Substitutions in a nanobody against a bacterial DUF6922 protein

The starting design is a 118-residue nanobody, modelled with its three CDR loops and part of its framework against a largely helical patch on a bacterial DUF6922 domain-containing protein. Every structure and every effect on binding described here is predicted by computation, and none is measured.

Target sequence: MQLSNTAFWDVDMAKMDEDQHADFIIARVFQYGLMSDIKAVIKHYDAQTINQALKNYRGLNRQTVNFAKVLGYL

Starting nanobody: QVQLVESGGGLVQPGGSLRLSCVASGFTLGDYVDNWFRQAPGKEREFVAGVFVGFDFDYYADSVKGRFTVSRDDAKNTVYLQMNSLKPEDTGVYYCKRSQFFTPYELWGQGTQVTVSS

Residues are numbered sequentially along each chain, without an antibody numbering scheme. The nanobody's CDR2 lies along target M35, K39, I42 and K43 and reaches target F67, L71 and Y73. CDR1 touches target V70 and L71, CDR3 covers the stretch from target Q63 to L71, and the framework meets target D46, A47 and G72. Substitutions are always in the nanobody, and each mutant is compared with the parent, the best design up to that point.

In CDR3, F101 lies against target F67, V70 and L71, while F102 touches target Q63 and N66 and has a backbone hydrogen bond with N66. What does F101W+F102T do? The calculation rates it about level with the parent, which is kept. W101 still covers target F67 and V70, but T102 has no lasting contact. The hydrogen bonds from nanobody D58 to target K43 and from nanobody K97 to target K69 disappear, while framework D62 gains bonds to the backbone of target A47 and Q48. The gains may offset the losses.

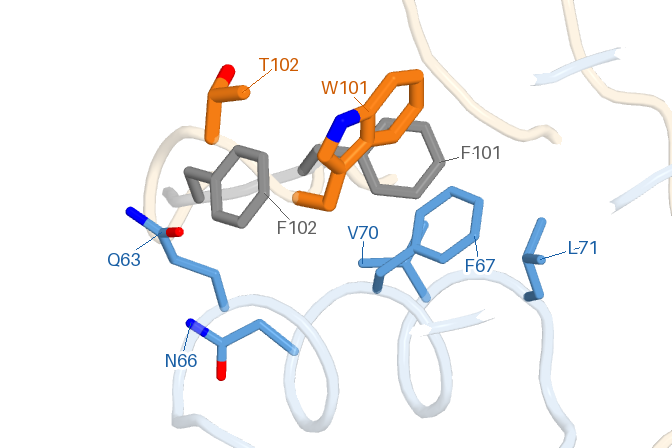
F101W+F102T near target Q63, N66, F67, V70 and L71, with old side chains gray, new ones orange and target residues blue. Throughout, dashed lines are the polar contacts of just the one model drawn; some don't hold up in repeat predictions, and the text doesn't count them.

Y59 in CDR2 rests on target I42, L71 and Y73 and hydrogen-bonds to the backbone of L71. How does Y59Q compare? It is far inferior by the score, and the model cannot place it on the target with confidence. Glutamine can form hydrogen bonds, but it probably cannot replace a broad, rigid ring among these hydrophobic side chains.

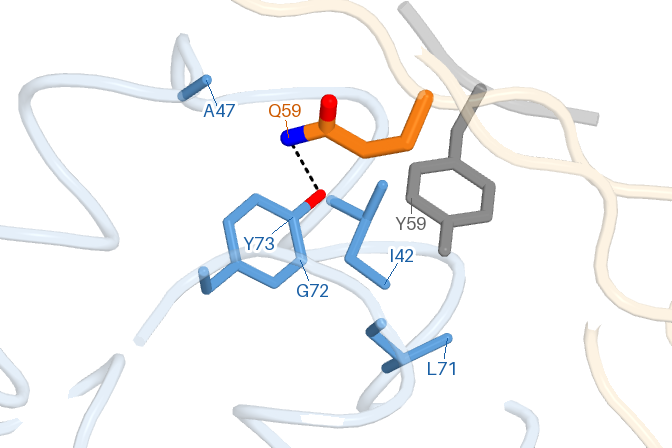
Y59Q with target I42, A47, L71, G72 and Y73.

F57, also in CDR2, leans on target K39, I42 and K43, close to where Y59 meets target I42. What follows from making both residues aliphatic with F57M+Y59V? The mutant underperforms badly in silico and has no reliable docked arrangement. Valine is short and cannot hydrogen-bond through its side chain, which could explain the result, though the methionine may also contribute.

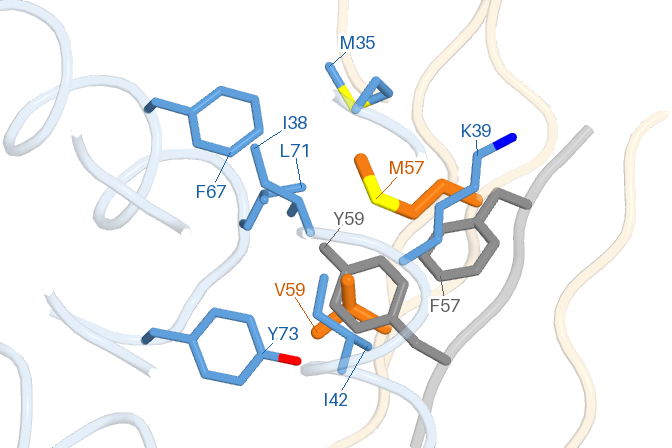
F57M+Y59V with target M35, I38, K39, I42, F67, L71 and Y73.

V33 in CDR1 touches target V70 and L71, and S99 in CDR3 also touches target V70. How does V33I+S99N fare? The calculation strongly disfavors it and leaves its position uncertain. Both new side chains are larger and both adjoin the same target valine, so crowding is plausible, although neither can be singled out.

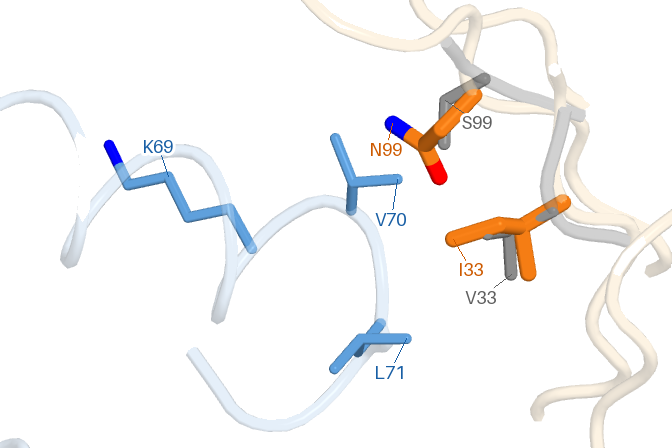
V33I+S99N overlaid on the parent's pose, with target K69, V70 and L71.

Q100 in CDR3 only grazes target V70. What is the effect of Q100L? By the model, this mutant is much less likely to bind, and no trustworthy complex emerges. So marginal a contact does not explain the loss. The glutamine may help shape the loop, but that is conjecture.

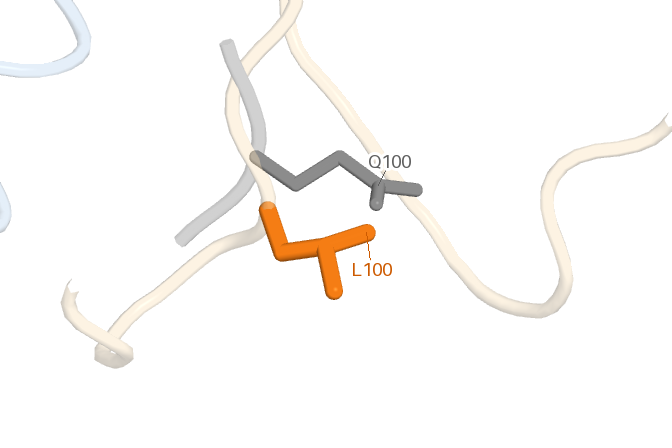
Q100L, with no target residue close enough to be drawn.

N35 in CDR1 brushes target V70, L71 and G72, and Y59 sits on target I42, L71 and Y73. What happens with two small hydroxyl-bearing residues, as in N35S+Y59T? The pair is heavily disfavored by the calculation, with no well-defined placement. Threonine's hydroxyl lies much closer to the main chain than tyrosine's and probably cannot reach the same partner. The serine's share is unknown.

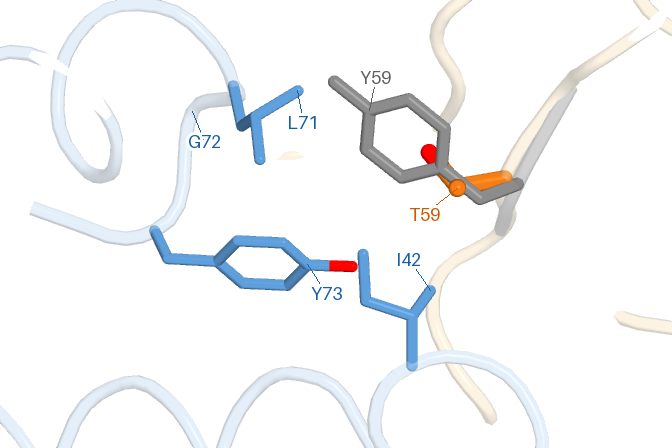
Y59T overlaid on the parent's pose, with target I42, L71, G72 and Y73.

F52 in CDR2 contacts target M35, F67 and L71, and F101 contacts target F67, V70 and L71. Where does F52S+F101V stand? It is greatly inferior to the parent by the score, and its docking is unresolved. Removing both rings probably leaves target F67 and L71 poorly covered. The tolerance of tryptophan at 101 fits a need for bulk there, but this pair cannot show which ring matters more.

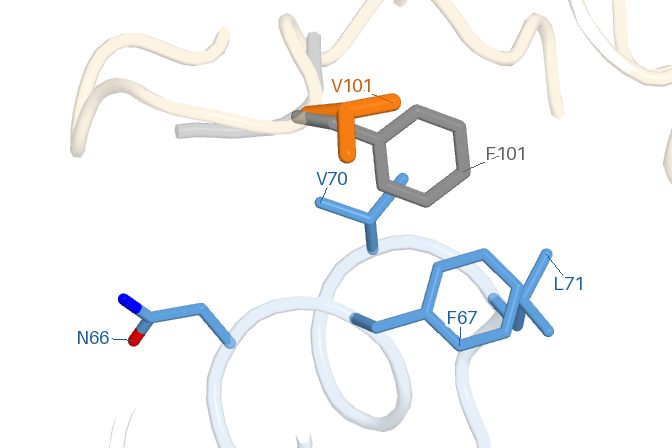
F101V with target N66, F67, V70 and L71.

D58 in CDR2 shares a backbone hydrogen bond with target K43, and N35 lies lightly against target V70, L71 and G72. What does N35E+D58Q bring? It underperforms by a wide margin in silico, without a dependable pose. Glutamate may put a charge against a largely nonpolar surface, while glutamine removes a negative charge near a target lysine. Either could be costly.

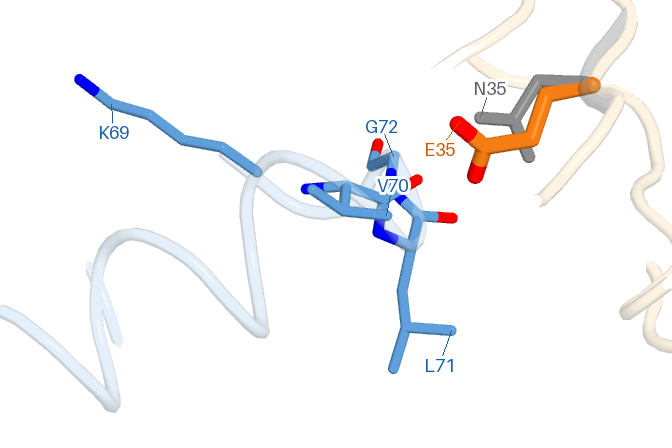
N35E overlaid on the parent's pose, with target K69, V70, L71 and G72.

F57 contacts target K39, I42 and K43, and Y59 both packs against and hydrogen-bonds to target L71. What if F57Y+Y59F moves the hydroxyl from one ring to the other? The model finds the mutant far less likely to bind and cannot settle where it sits. Both rings remain, which suggests that the tyrosine's hydrogen bond matters, although the added hydroxyl at 57 could also be unwelcome.

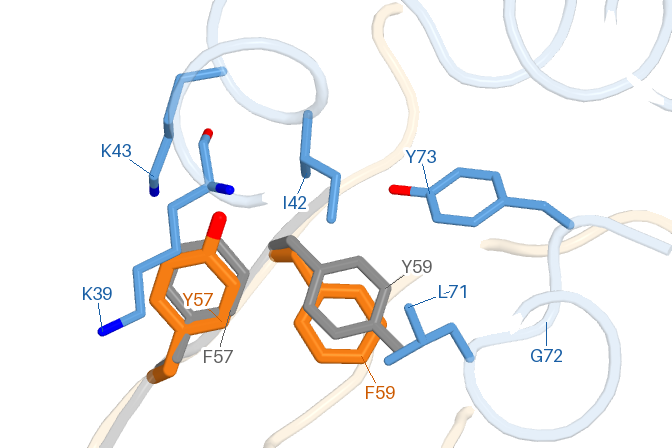
F57Y+Y59F overlaid on the parent's pose, with target K39, I42, K43, L71, G72 and Y73.

K97 in CDR3 hydrogen-bonds to the backbone of target K69, as Y59 does to that of target L71. How does Y59L+K97W perform? It is sharply disfavored by the calculation, and no convincing complex forms. Both backbone bonds are presumably lost, and tryptophan adds bulk that may not fit.

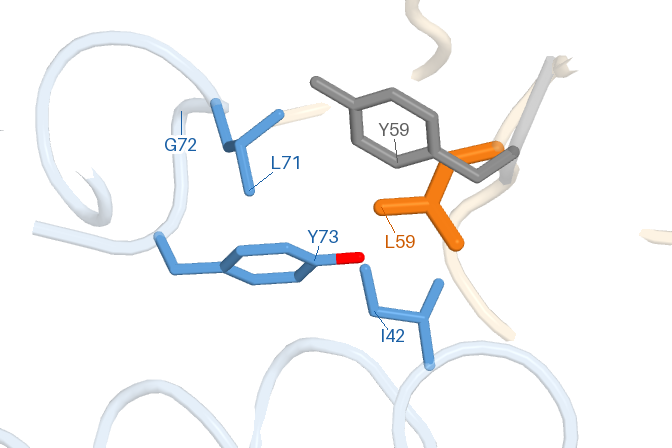
Y59L overlaid on the parent's pose, with target I42, L71, G72 and Y73.

Y59 covers target I42, L71 and Y73, while F102 lies against target Q63 and N66. What comes of Y59N+F102L? The mutant is markedly inferior by the score, with its placement again in doubt. Since F102 was replaced without an overall penalty in F101W+F102T, the short, polar asparagine at 59 is the likelier cause.

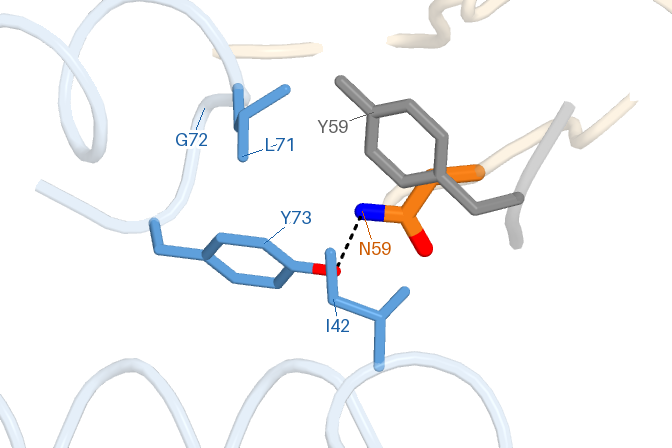
Y59N with target I42, L71, G72 and Y73.

What does Y59L do alone, exchanging the tyrosine on target I42, L71 and Y73 for a purely hydrophobic side chain? It underperforms severely in silico and cannot be docked with confidence. This substitution is therefore enough to produce a large predicted loss without K97W. Together with the other replacements at 59, it suggests that the site needs both a ring and a hydroxyl at its tip.

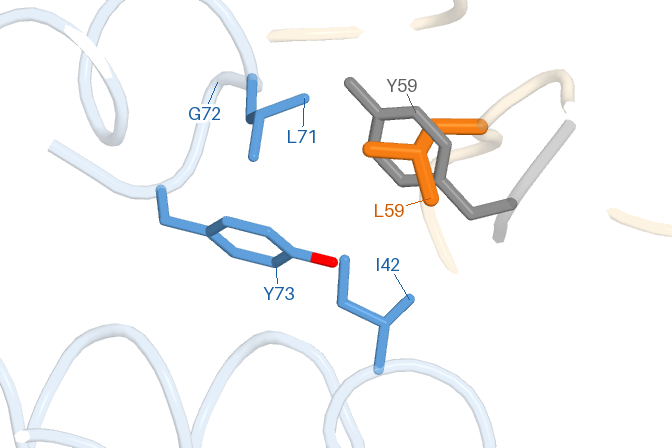
Y59L with target I42, L71, G72 and Y73.

V53 in CDR2 has no persistent contact with the target, and S99 touches target V70. How does V53E+S99A compare? The calculation favors it, and it becomes the new parent. A99 keeps the contact with target V70, E53 stays clear of the target, and nanobody F52 no longer packs against target M35 or F67. A small nonpolar side chain may suit the valine better than serine does, but an indirect effect of the glutamate cannot be excluded.

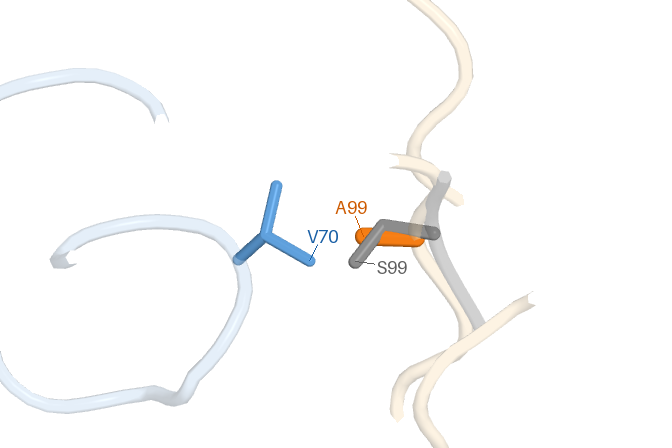
S99A with target V70.

In this parent, F57 rests on target K39 alone. What does F57L do? It outperforms the parent in silico and is carried forward. L57 makes only light contact with target K39, I42 and K43. Nearby, nanobody F55 gains a backbone hydrogen bond with target K39, while nanobody F52 loses its packing on target L71. The smaller side chain may let CDR2 settle differently against the helix. Methionine and tyrosine at 57 came only alongside changes to Y59, so they do not test this idea.

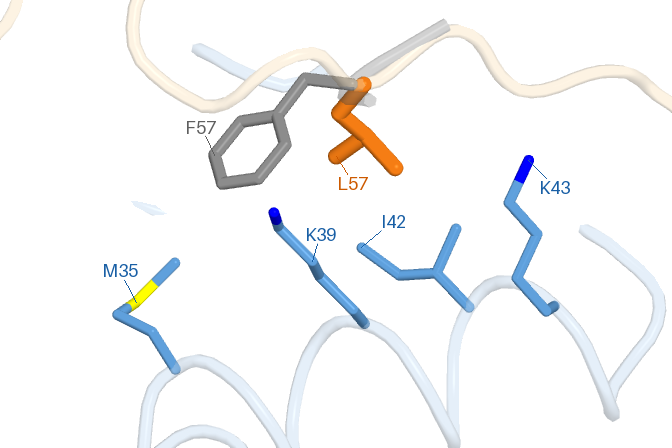
F57L with target M35, K39, I42 and K43.

A99 sits against target V70. What is the result of enlarging it with A99L? The mutant is much less likely to bind, by the model, which gives it no credible position, so alanine stays. Leucine is nonpolar too, making size the probable problem. A tight space would fit the results with serine, alanine and asparagine as well.

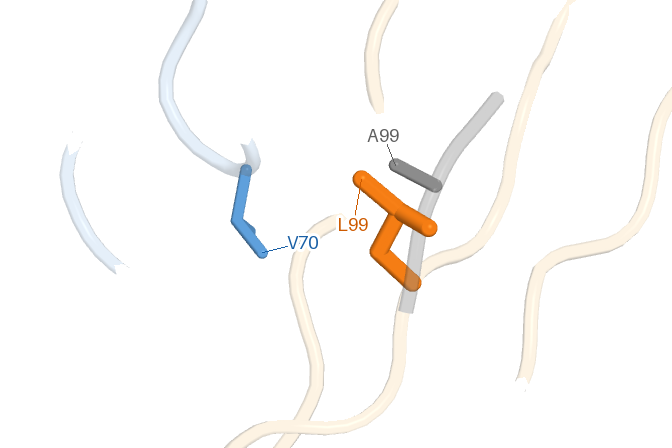
A99L with target V70.

F55 in CDR2 now lies on target M35 and K39 and has a backbone hydrogen bond with K39, while Y105 in CDR3 makes no stable contact. How does F55W+Y105E fare? It is superior by the score and replaces the parent. W55 keeps the old contacts and also reaches target I38 and F67. E105 remains off the target, and framework F47 loses a contact with target G72. The larger ring plausibly covers more hydrophobic surface, although its effect is not separated from that of Y105E.

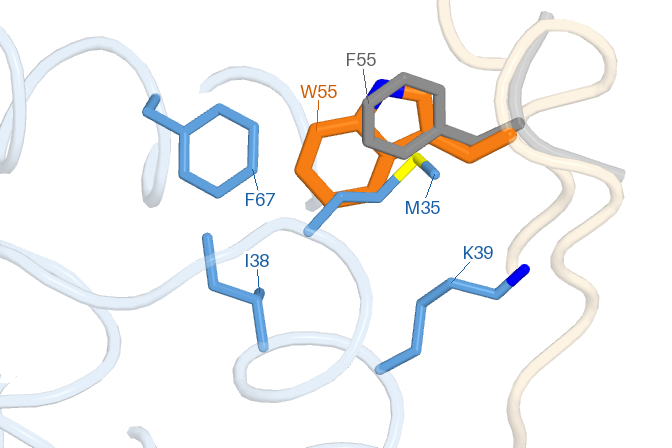
F55W with target M35, I38, K39 and F67.

The best design overall carries V53E+F55W+L57 in CDR2, the leucine coming from F57L, and S99A+Y105E in CDR3. It is far superior to the start by the score, though its predicted interface is only moderately confident.

Final nanobody: QVQLVESGGGLVQPGGSLRLSCVASGFTLGDYVDNWFRQAPGKEREFVAGVFEGWDLDYYADSVKGRFTVSRDDAKNTVYLQMNSLKPEDTGVYYCKRAQFFTPEELWGQGTQVTVSS

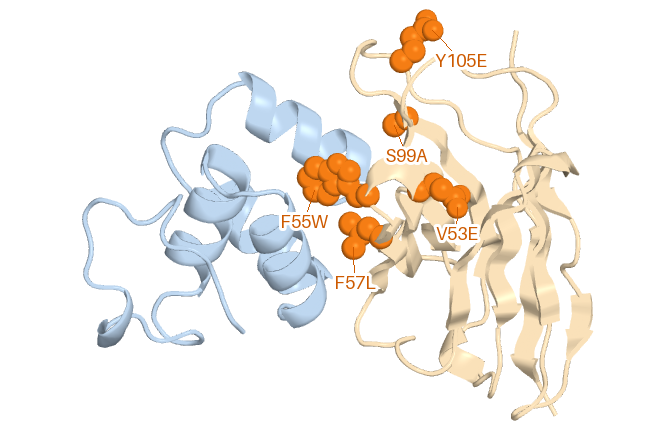
The whole final complex, with the target pale blue, the nanobody pale orange and side chains that differ from the start as orange spheres.

For this target, the predictions favor a binder that covers the hydrophobic surface and hydrogen-bonds to the backbone beside it. The clearest preference is tyrosine at nanobody position 59, lying on target I42, L71 and Y73 and bonding to the backbone of L71. Position 99 favors a small residue such as alanine against target V70, and leucine at 57, beside target I42, is preferred to phenylalanine. Paired substitutions suggest, less firmly, large aromatics at 55, across target M35, I38, K39 and F67, and at 101, over target F67 and V70.

In the final model, nanobody V33 also packs against target V70 and L71, nanobody N35 and K97 bond to the backbone of target L71 and K69 respectively, and nanobody D58 forms a salt bridge with target K43. The calculations argue against replacing Y59, adding bulk at 99, putting leucine at 100, or removing the rings at 52 and 101 together.